Scientist: The site on our target, a DUF4440 domain-containing protein from Bacillaceae, mixes oily and charged side chains across strands and loops. A binder has to displace water there without leaving polar groups unpaired.

The target sequence is: MRLIEEILKEYYQSWNDGFKTKDDSKIRSFMSSSFTGYWAFSDIEKPEVYDYHYDIINVLNQYDGNTIKEFNVISKIERKEGKNFLIIGTETSKITGAIHSAKCMYVWRLENDKWKLVREYIEMEN

The starting minibinder, 66 residues long, is: SRPPTVAEKKENLKELFAFLLELGEPETTEDKKKTLKAFKGFINDIKDNSKDRRGVDTDEITVEDF

Colleague: Every structure and every change in binding here is a computational prediction, unconfirmed by measurement. Each trial makes swaps in the best binder so far, the parent sequence.

Scientist: How would Leu23 to Gly with Asp52 to His change the interaction?

Colleague: It is predicted to strengthen it, so this becomes the parent sequence. Binder Asp52 has no steady contact, whereas histidine in that loop hydrogen-bonds to target Tyr121, Glu123 and the Ile44 backbone. Gly23 gives up leucine's contacts around target Asn84, and the binder shifts. Histidine looks like the source of the gain, but neither swap is tested alone.

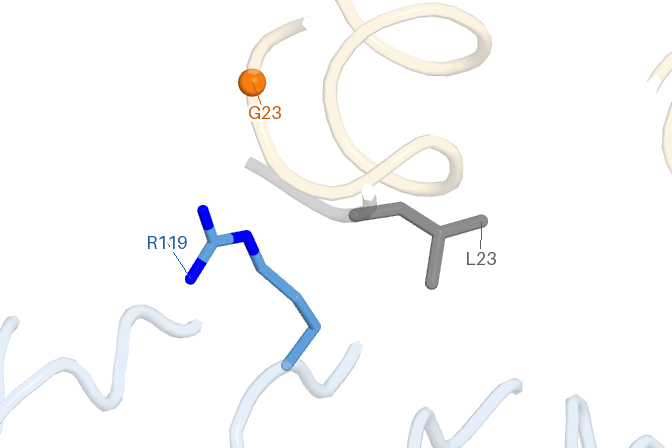
Leu23 to Gly near target Arg119, with the old binder laid onto the new pose, the old side chain gray, the new residue orange and the target blue. The close-ups each come from a single predicted structure, whose polar contacts are dashed; the text goes by what most predictions agree on, which may be fewer bonds.

Scientist: Does combining Phe19 to Lys, Glu22 to Lys and Phe42 to Tyr sacrifice binding strength?

Colleague: Yes, predicted strength falls sharply, and no reliable pose emerges. In the parent sequence, Phe19 lies against target Arg119 and Glu22 pairs with target Arg109. Lysines there could be repelled, though the tyrosine's share is unknown.

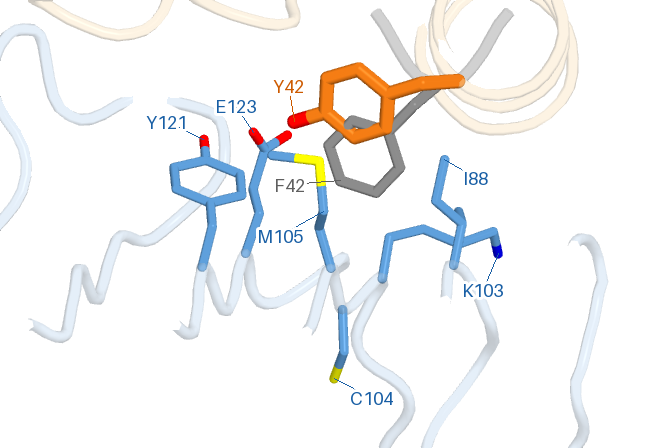
Phe42 to Tyr beside target Ile88, Lys103, Met105 and Tyr121.

Scientist: Would you expect Phe19 to Ser, Glu22 to Asp and Lys34 to Pro to loosen the binder's hold?

Colleague: Yes, the modelled hold loosens greatly, and the binder cannot be placed with confidence. Its Lys34 normally meets target Ile77 and Glu78 from the second helix. Proline could disrupt that helix, but no one swap can be blamed.

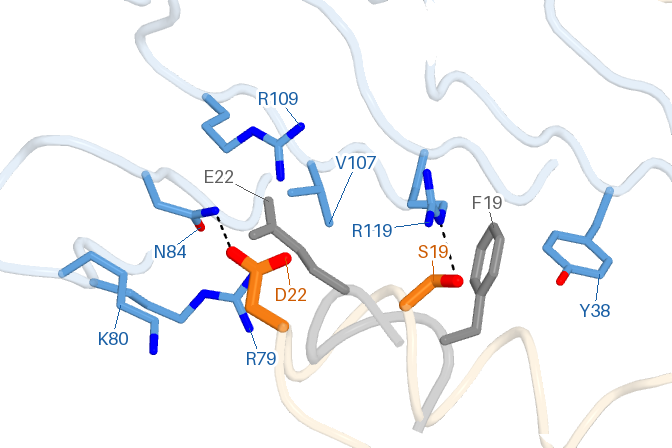
Phe19 to Ser and Glu22 to Asp near target Tyr38, Asn84, Arg109 and Arg119.

Scientist: With Leu21 to Val, Phe42 to Ser and Arg53 to Val, is binding tighter or looser?

Colleague: Looser, by prediction. Binder Phe42, on the second helix, covers target Ile88, Lys103, Cys104, Met105 and Tyr121, while serine reaches only Ile88. Val53 also loses arginine's hydrogen bond to target Tyr121. Either loss could matter.

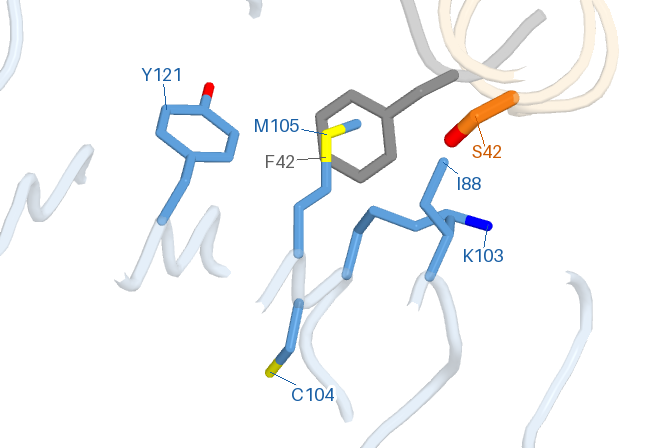
Phe42 to Ser facing target Ile88, Met105 and Tyr121.

Scientist: How would Phe19 to Tyr, Glu22 to Arg and Glu25 to Gln change the interaction?

Colleague: They are predicted to weaken it. Binder Tyr19 adds a hydrogen bond to target Thr36, but Arg22 forfeits glutamate's bonds to target Asn84 and Arg109. All told, the binder becomes more positive beside target arginines, which probably hurts.

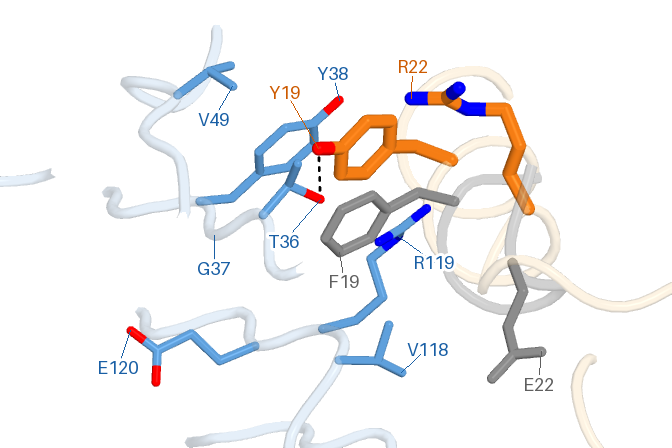
Phe19 to Tyr and Glu22 to Arg near target Thr36, Tyr38 and Arg119.

Scientist: Does Leu21 to Val with Ile46 to Val sacrifice strength?

Colleague: No, computed strength is roughly preserved, and the parent sequence stays. Binder position 21 only grazes target Arg79 either way. The shorter Val46 loses target Lys103 and Glu123, but the binder shifts and makes new contacts with target Ile44 and Lys46, perhaps compensating.

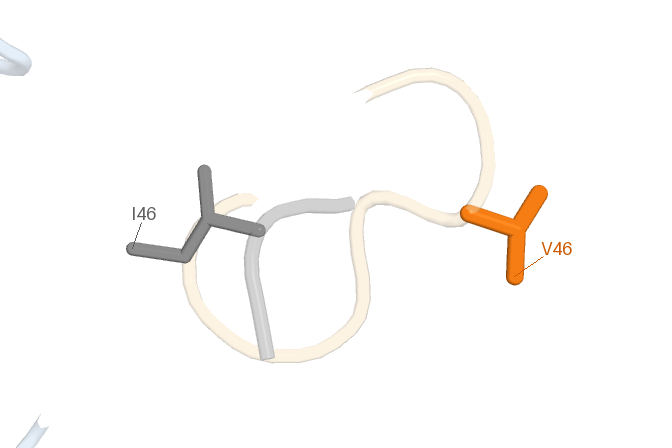
Ile46 to Val, with the old binder laid onto the new pose.

Scientist: Would you expect Leu20 to Phe with Phe39 to Met to loosen the hold?

Colleague: Yes, it loosens in the prediction. Both positions keep touching target Met105, and the new ring, on the first helix, also reaches target Val107, Arg119, Glu120 and Tyr121. However, binder Phe19 loses its backbone hydrogen bond to Arg119 and its contact with Glu120. The adjacent rings may compete for room.

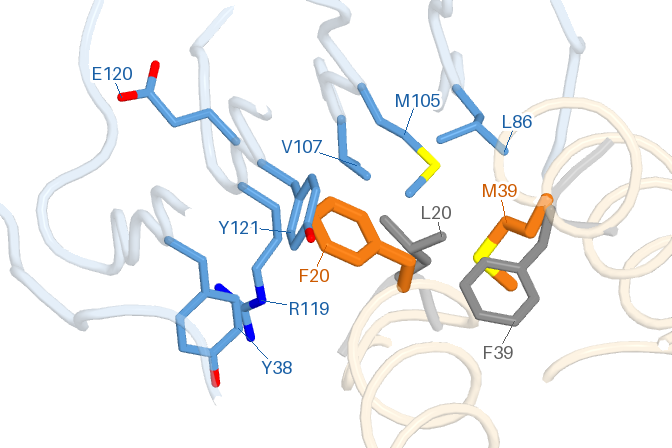
Leu20 to Phe and Phe39 to Met near target Met105, Val107 and Tyr121.

Scientist: Is binding tighter or looser with Phe19 to Ser, Leu20 to Phe and Phe39 to Met together?

Colleague: Far tighter, as modelled, and all three enter the parent sequence. Binder Ser19 hydrogen-bonds to target Tyr38 and Arg119, while Phe20 extends its reach to target Tyr38, Leu86 and Tyr106. Only serine distinguishes this from the previous trial, so it makes the difference in this setting. A small polar neighbour plausibly lets the ring settle against the strands.

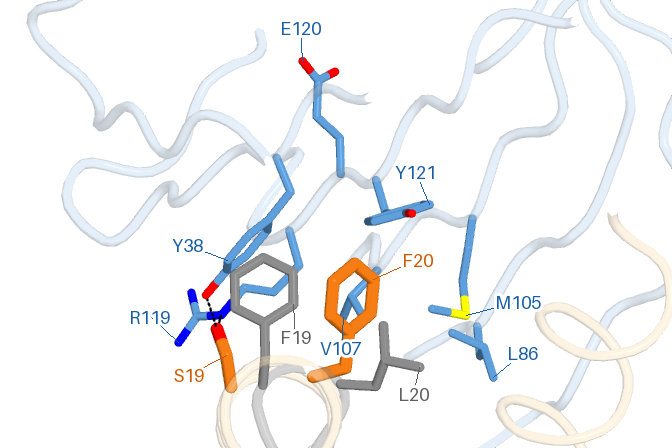
Leu20 to Phe and Phe19 to Ser beside target Tyr38, Met105, Arg119 and Tyr121.

Scientist: How would Asn49 to Met with Lys51 to Thr change the interaction?

Colleague: It is expected to weaken it. Binder position 49 only brushes target Ser42 with either side chain. Thr51 keeps the backbone pairing with Ser42 but loses lysine's salt bridge to target Asp43 and its packing against target Glu45. That acidic loop may prefer a long, positive partner.

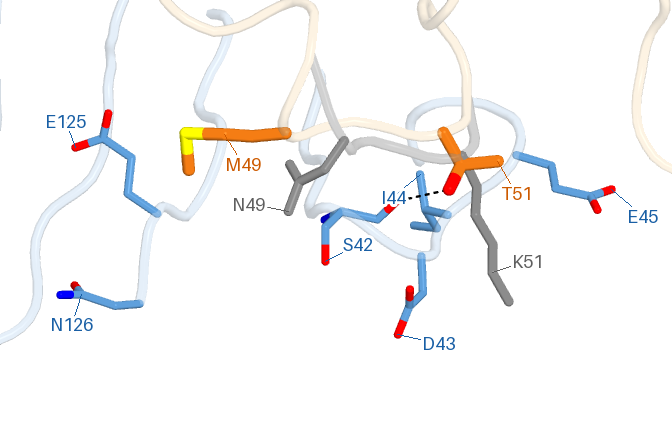
Lys51 to Thr and Asn49 to Met near target Ser42, Asp43 and Glu45.

Scientist: Does Glu15 to Tyr with Ala38 to Phe sacrifice strength?

Colleague: Yes, predicted strength drops. Binder Tyr15 now rests on target Tyr38, and binder Phe38 spreads beyond alanine's contact with target Ile77 to Leu86 and Ile88. Those additions don't explain the result, though hydrogen bonds lost elsewhere, to target Ser42, Arg109 and Glu123, might.

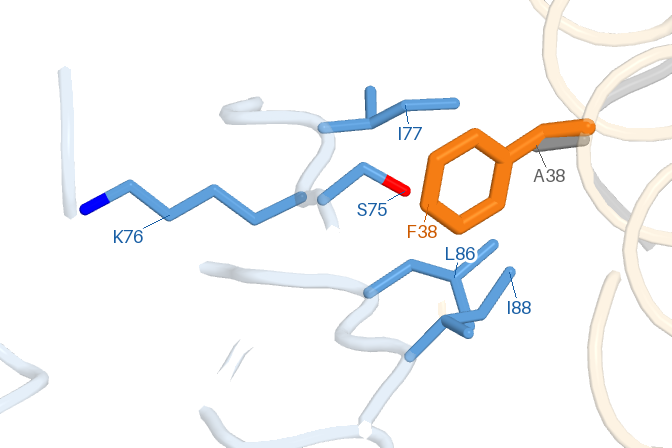
Ala38 to Phe beside target Ile77, Leu86 and Ile88.

Scientist: Would you expect Met39 to Gln with Ile46 to Ala to loosen the hold?

Colleague: Yes, the predicted loss is large, with no trustworthy pose. In the parent sequence, Met39 meets target Met105, and Ile46 meets target Lys103 and Glu123. Making one polar and the other small may undermine the interface or the binder's own core.

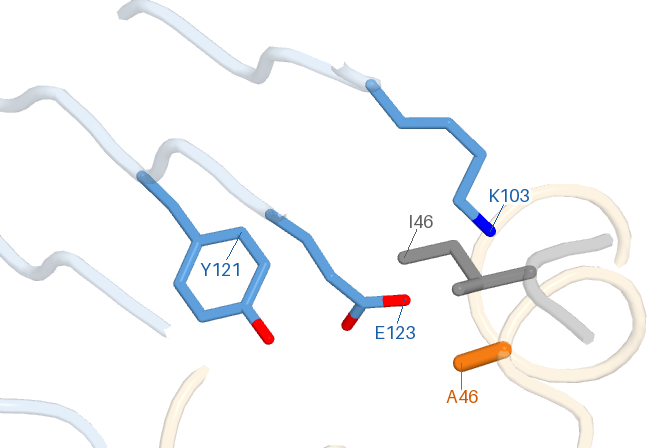
Ile46 to Ala near target Lys103, Tyr121 and Glu123.

Scientist: Does the variant with Glu25 to Gln, Phe42 to Trp and Lys51 to Trp bind more tightly or more loosely?

Colleague: More loosely, as computed. Binder Trp42 retains phenylalanine's contacts and adds a hydrogen bond to the target's Cys104 backbone. Gln25 and Trp51, however, give up salt bridges to target Arg109 and Asp43, respectively. The missing charges seem the likelier cause.

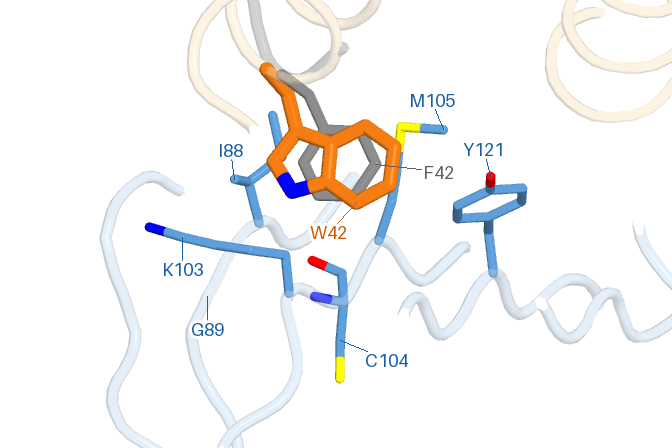
Phe42 to Trp beside target Ile88, Cys104, Met105 and Tyr121.

Scientist: How would Ser19 to Gln, Glu27 to Asp and Phe42 to Val change the interaction?

Colleague: They are predicted to weaken it greatly. Binder Gln19 loses serine's hydrogen bonds, Asp27 no longer reaches target Lys80, and Val42 keeps only target Ile88 and Met105. The pose shifts, perhaps because several supports go at once.

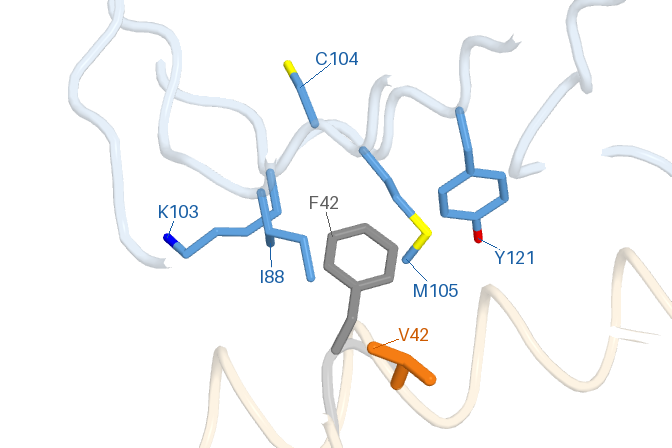
Phe42 to Val facing target Ile88, Met105 and Tyr121.

Scientist: Does combining Pro4 to Tyr, Gly23 to Ile and Phe42 to Glu sacrifice strength?

Colleague: Yes, a great deal in the prediction. Binder Tyr4 adds contact with target Lys46, but Ile23 loses the backbone hydrogen bonds that glycine now makes to target Asn84 and Arg109, and the binder moves. Glu42 pairs with target Lys103 while abandoning Cys104, Met105 and Tyr121. A charge is probably a poor trade on this largely nonpolar patch.

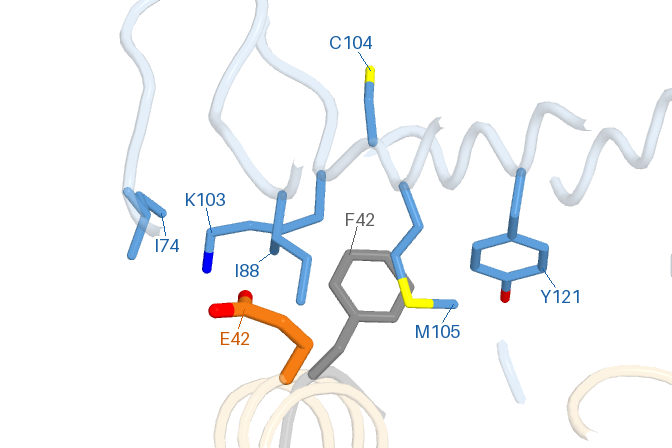
Phe42 to Glu near target Ile88, Lys103 and Met105.

Scientist: Would you expect Phe42 to Leu alone to loosen the hold?

Colleague: No, the modelled hold is about the same, and the parent sequence keeps phenylalanine. Leucine loses target Cys104 and Tyr121 but still covers Ile88, Lys103 and Met105, while binder Ile43 picks up Tyr121. A sizeable hydrophobic side chain apparently suffices without a ring.

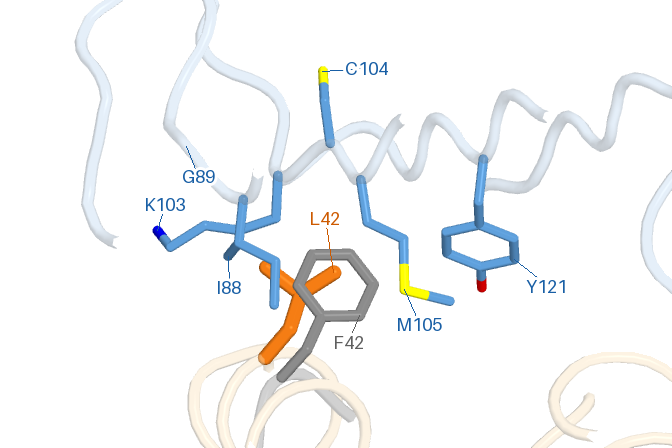
Phe42 to Leu beside target Ile88, Lys103, Met105 and Tyr121.

Scientist: Does the Gly24 to Phe variant bind more tightly or more loosely?

Colleague: More tightly, by prediction, and it becomes the parent sequence. At the end of the binder's first helix, glycine offers only a backbone hydrogen bond to target Asn84. Phenylalanine keeps it and nestles among target Ile77, Arg79, Phe85, Leu86 and Val107. This lone swap earns the credit, probably by burying more nonpolar surface.

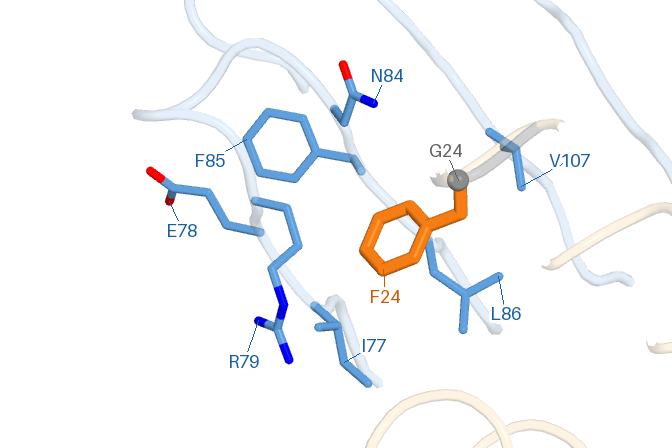
Gly24 to Phe among target Ile77, Arg79, Asn84, Leu86 and Val107.

Scientist: How would Phe24 to Gln with His52 to Arg change the interaction?

Colleague: It is expected to weaken it severely. Binder Gln24 hydrogen-bonds to target Arg79 and Asn84 but leaves Ile77, Phe85 and Leu86. Arg52 bonds to the target's Ile44 backbone, yet lacks histidine's packing along that loop and its bond to target Glu123. The pose shifts, suggesting that the polar contacts cannot replace the fit of both rings.

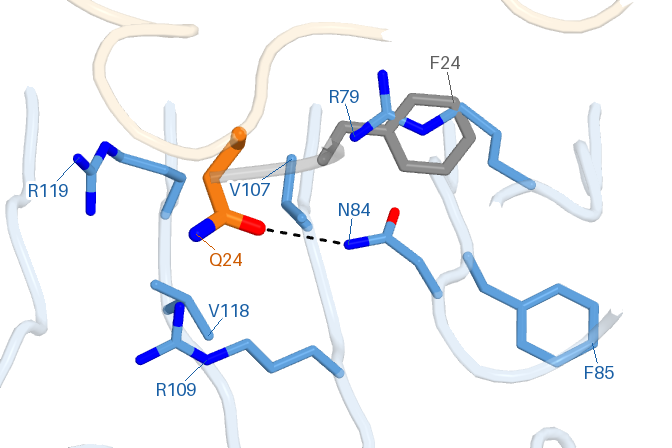
Phe24 to Gln near target Arg79, Asn84, Val107 and Arg119.

Scientist: Does combining Asp48 to Glu, Lys51 to Gly and His52 to Ala sacrifice strength?

Colleague: Yes, computed strength falls. Binder Glu48 loses aspartate's contacts with target Ser42 and Asn126, Gly51 loses the salt bridge to target Asp43, and Ala52 loses target Glu123 and most of histidine's packing. The backbone pairing between the loops survives, so the side chains seem to matter too.

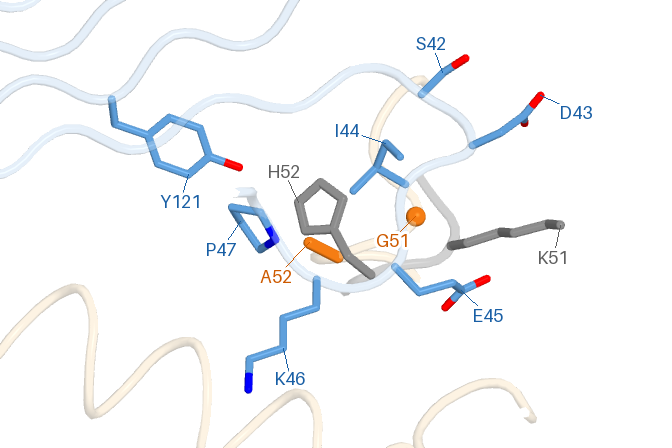
His52 to Ala and Lys51 to Gly beside target Ser42, Asp43, Ile44 and Pro47.

Scientist: Which design comes out best overall?

Colleague: The one carrying Phe19 to Ser, Leu20 to Phe, Leu23 to Gly, Gly24 to Phe, Phe39 to Met and Asp52 to His. It is predicted to bind far better than the start, with a confidently modelled interface.

Its sequence is: SRPPTVAEKKENLKELFASFLEGFEPETTEDKKKTLKAMKGFINDIKDNSKHRRGVDTDEITVEDF

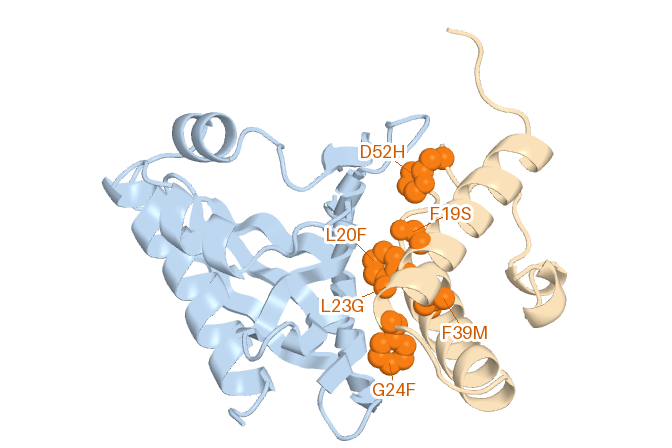
The final complex, with the target pale blue, the binder pale orange and side chains that differ from the start as orange spheres.

Scientist: So what does this target want from a binder?

Colleague: The predictions favor hydrophobic anchors on its strands: binder Phe20 against target Met105, Val107 and Tyr121, binder Phe24 against target Ile77 and Leu86, and phenylalanine or leucine at binder position 42, over target Ile88 and Met105. Next to Phe20, they favor a small, hydrogen-bonding serine at position 19.

Around those anchors, they favor matched polar partners: binder Glu22 and Glu25 facing target Arg119 and Arg109, binder Lys51 facing target Asp43, and binder His52 lying along the target's Ile44 loop while bonding to its Glu123.

They disfavor adjacent rings at binder positions 19 and 20, positive charge at 22, a small or charged residue at 42, and trimming the side chains at 51 and 52. Most of those warnings come from combined swaps, so they are less certain than the isolated comparisons for Ser19, Phe24 and Leu42.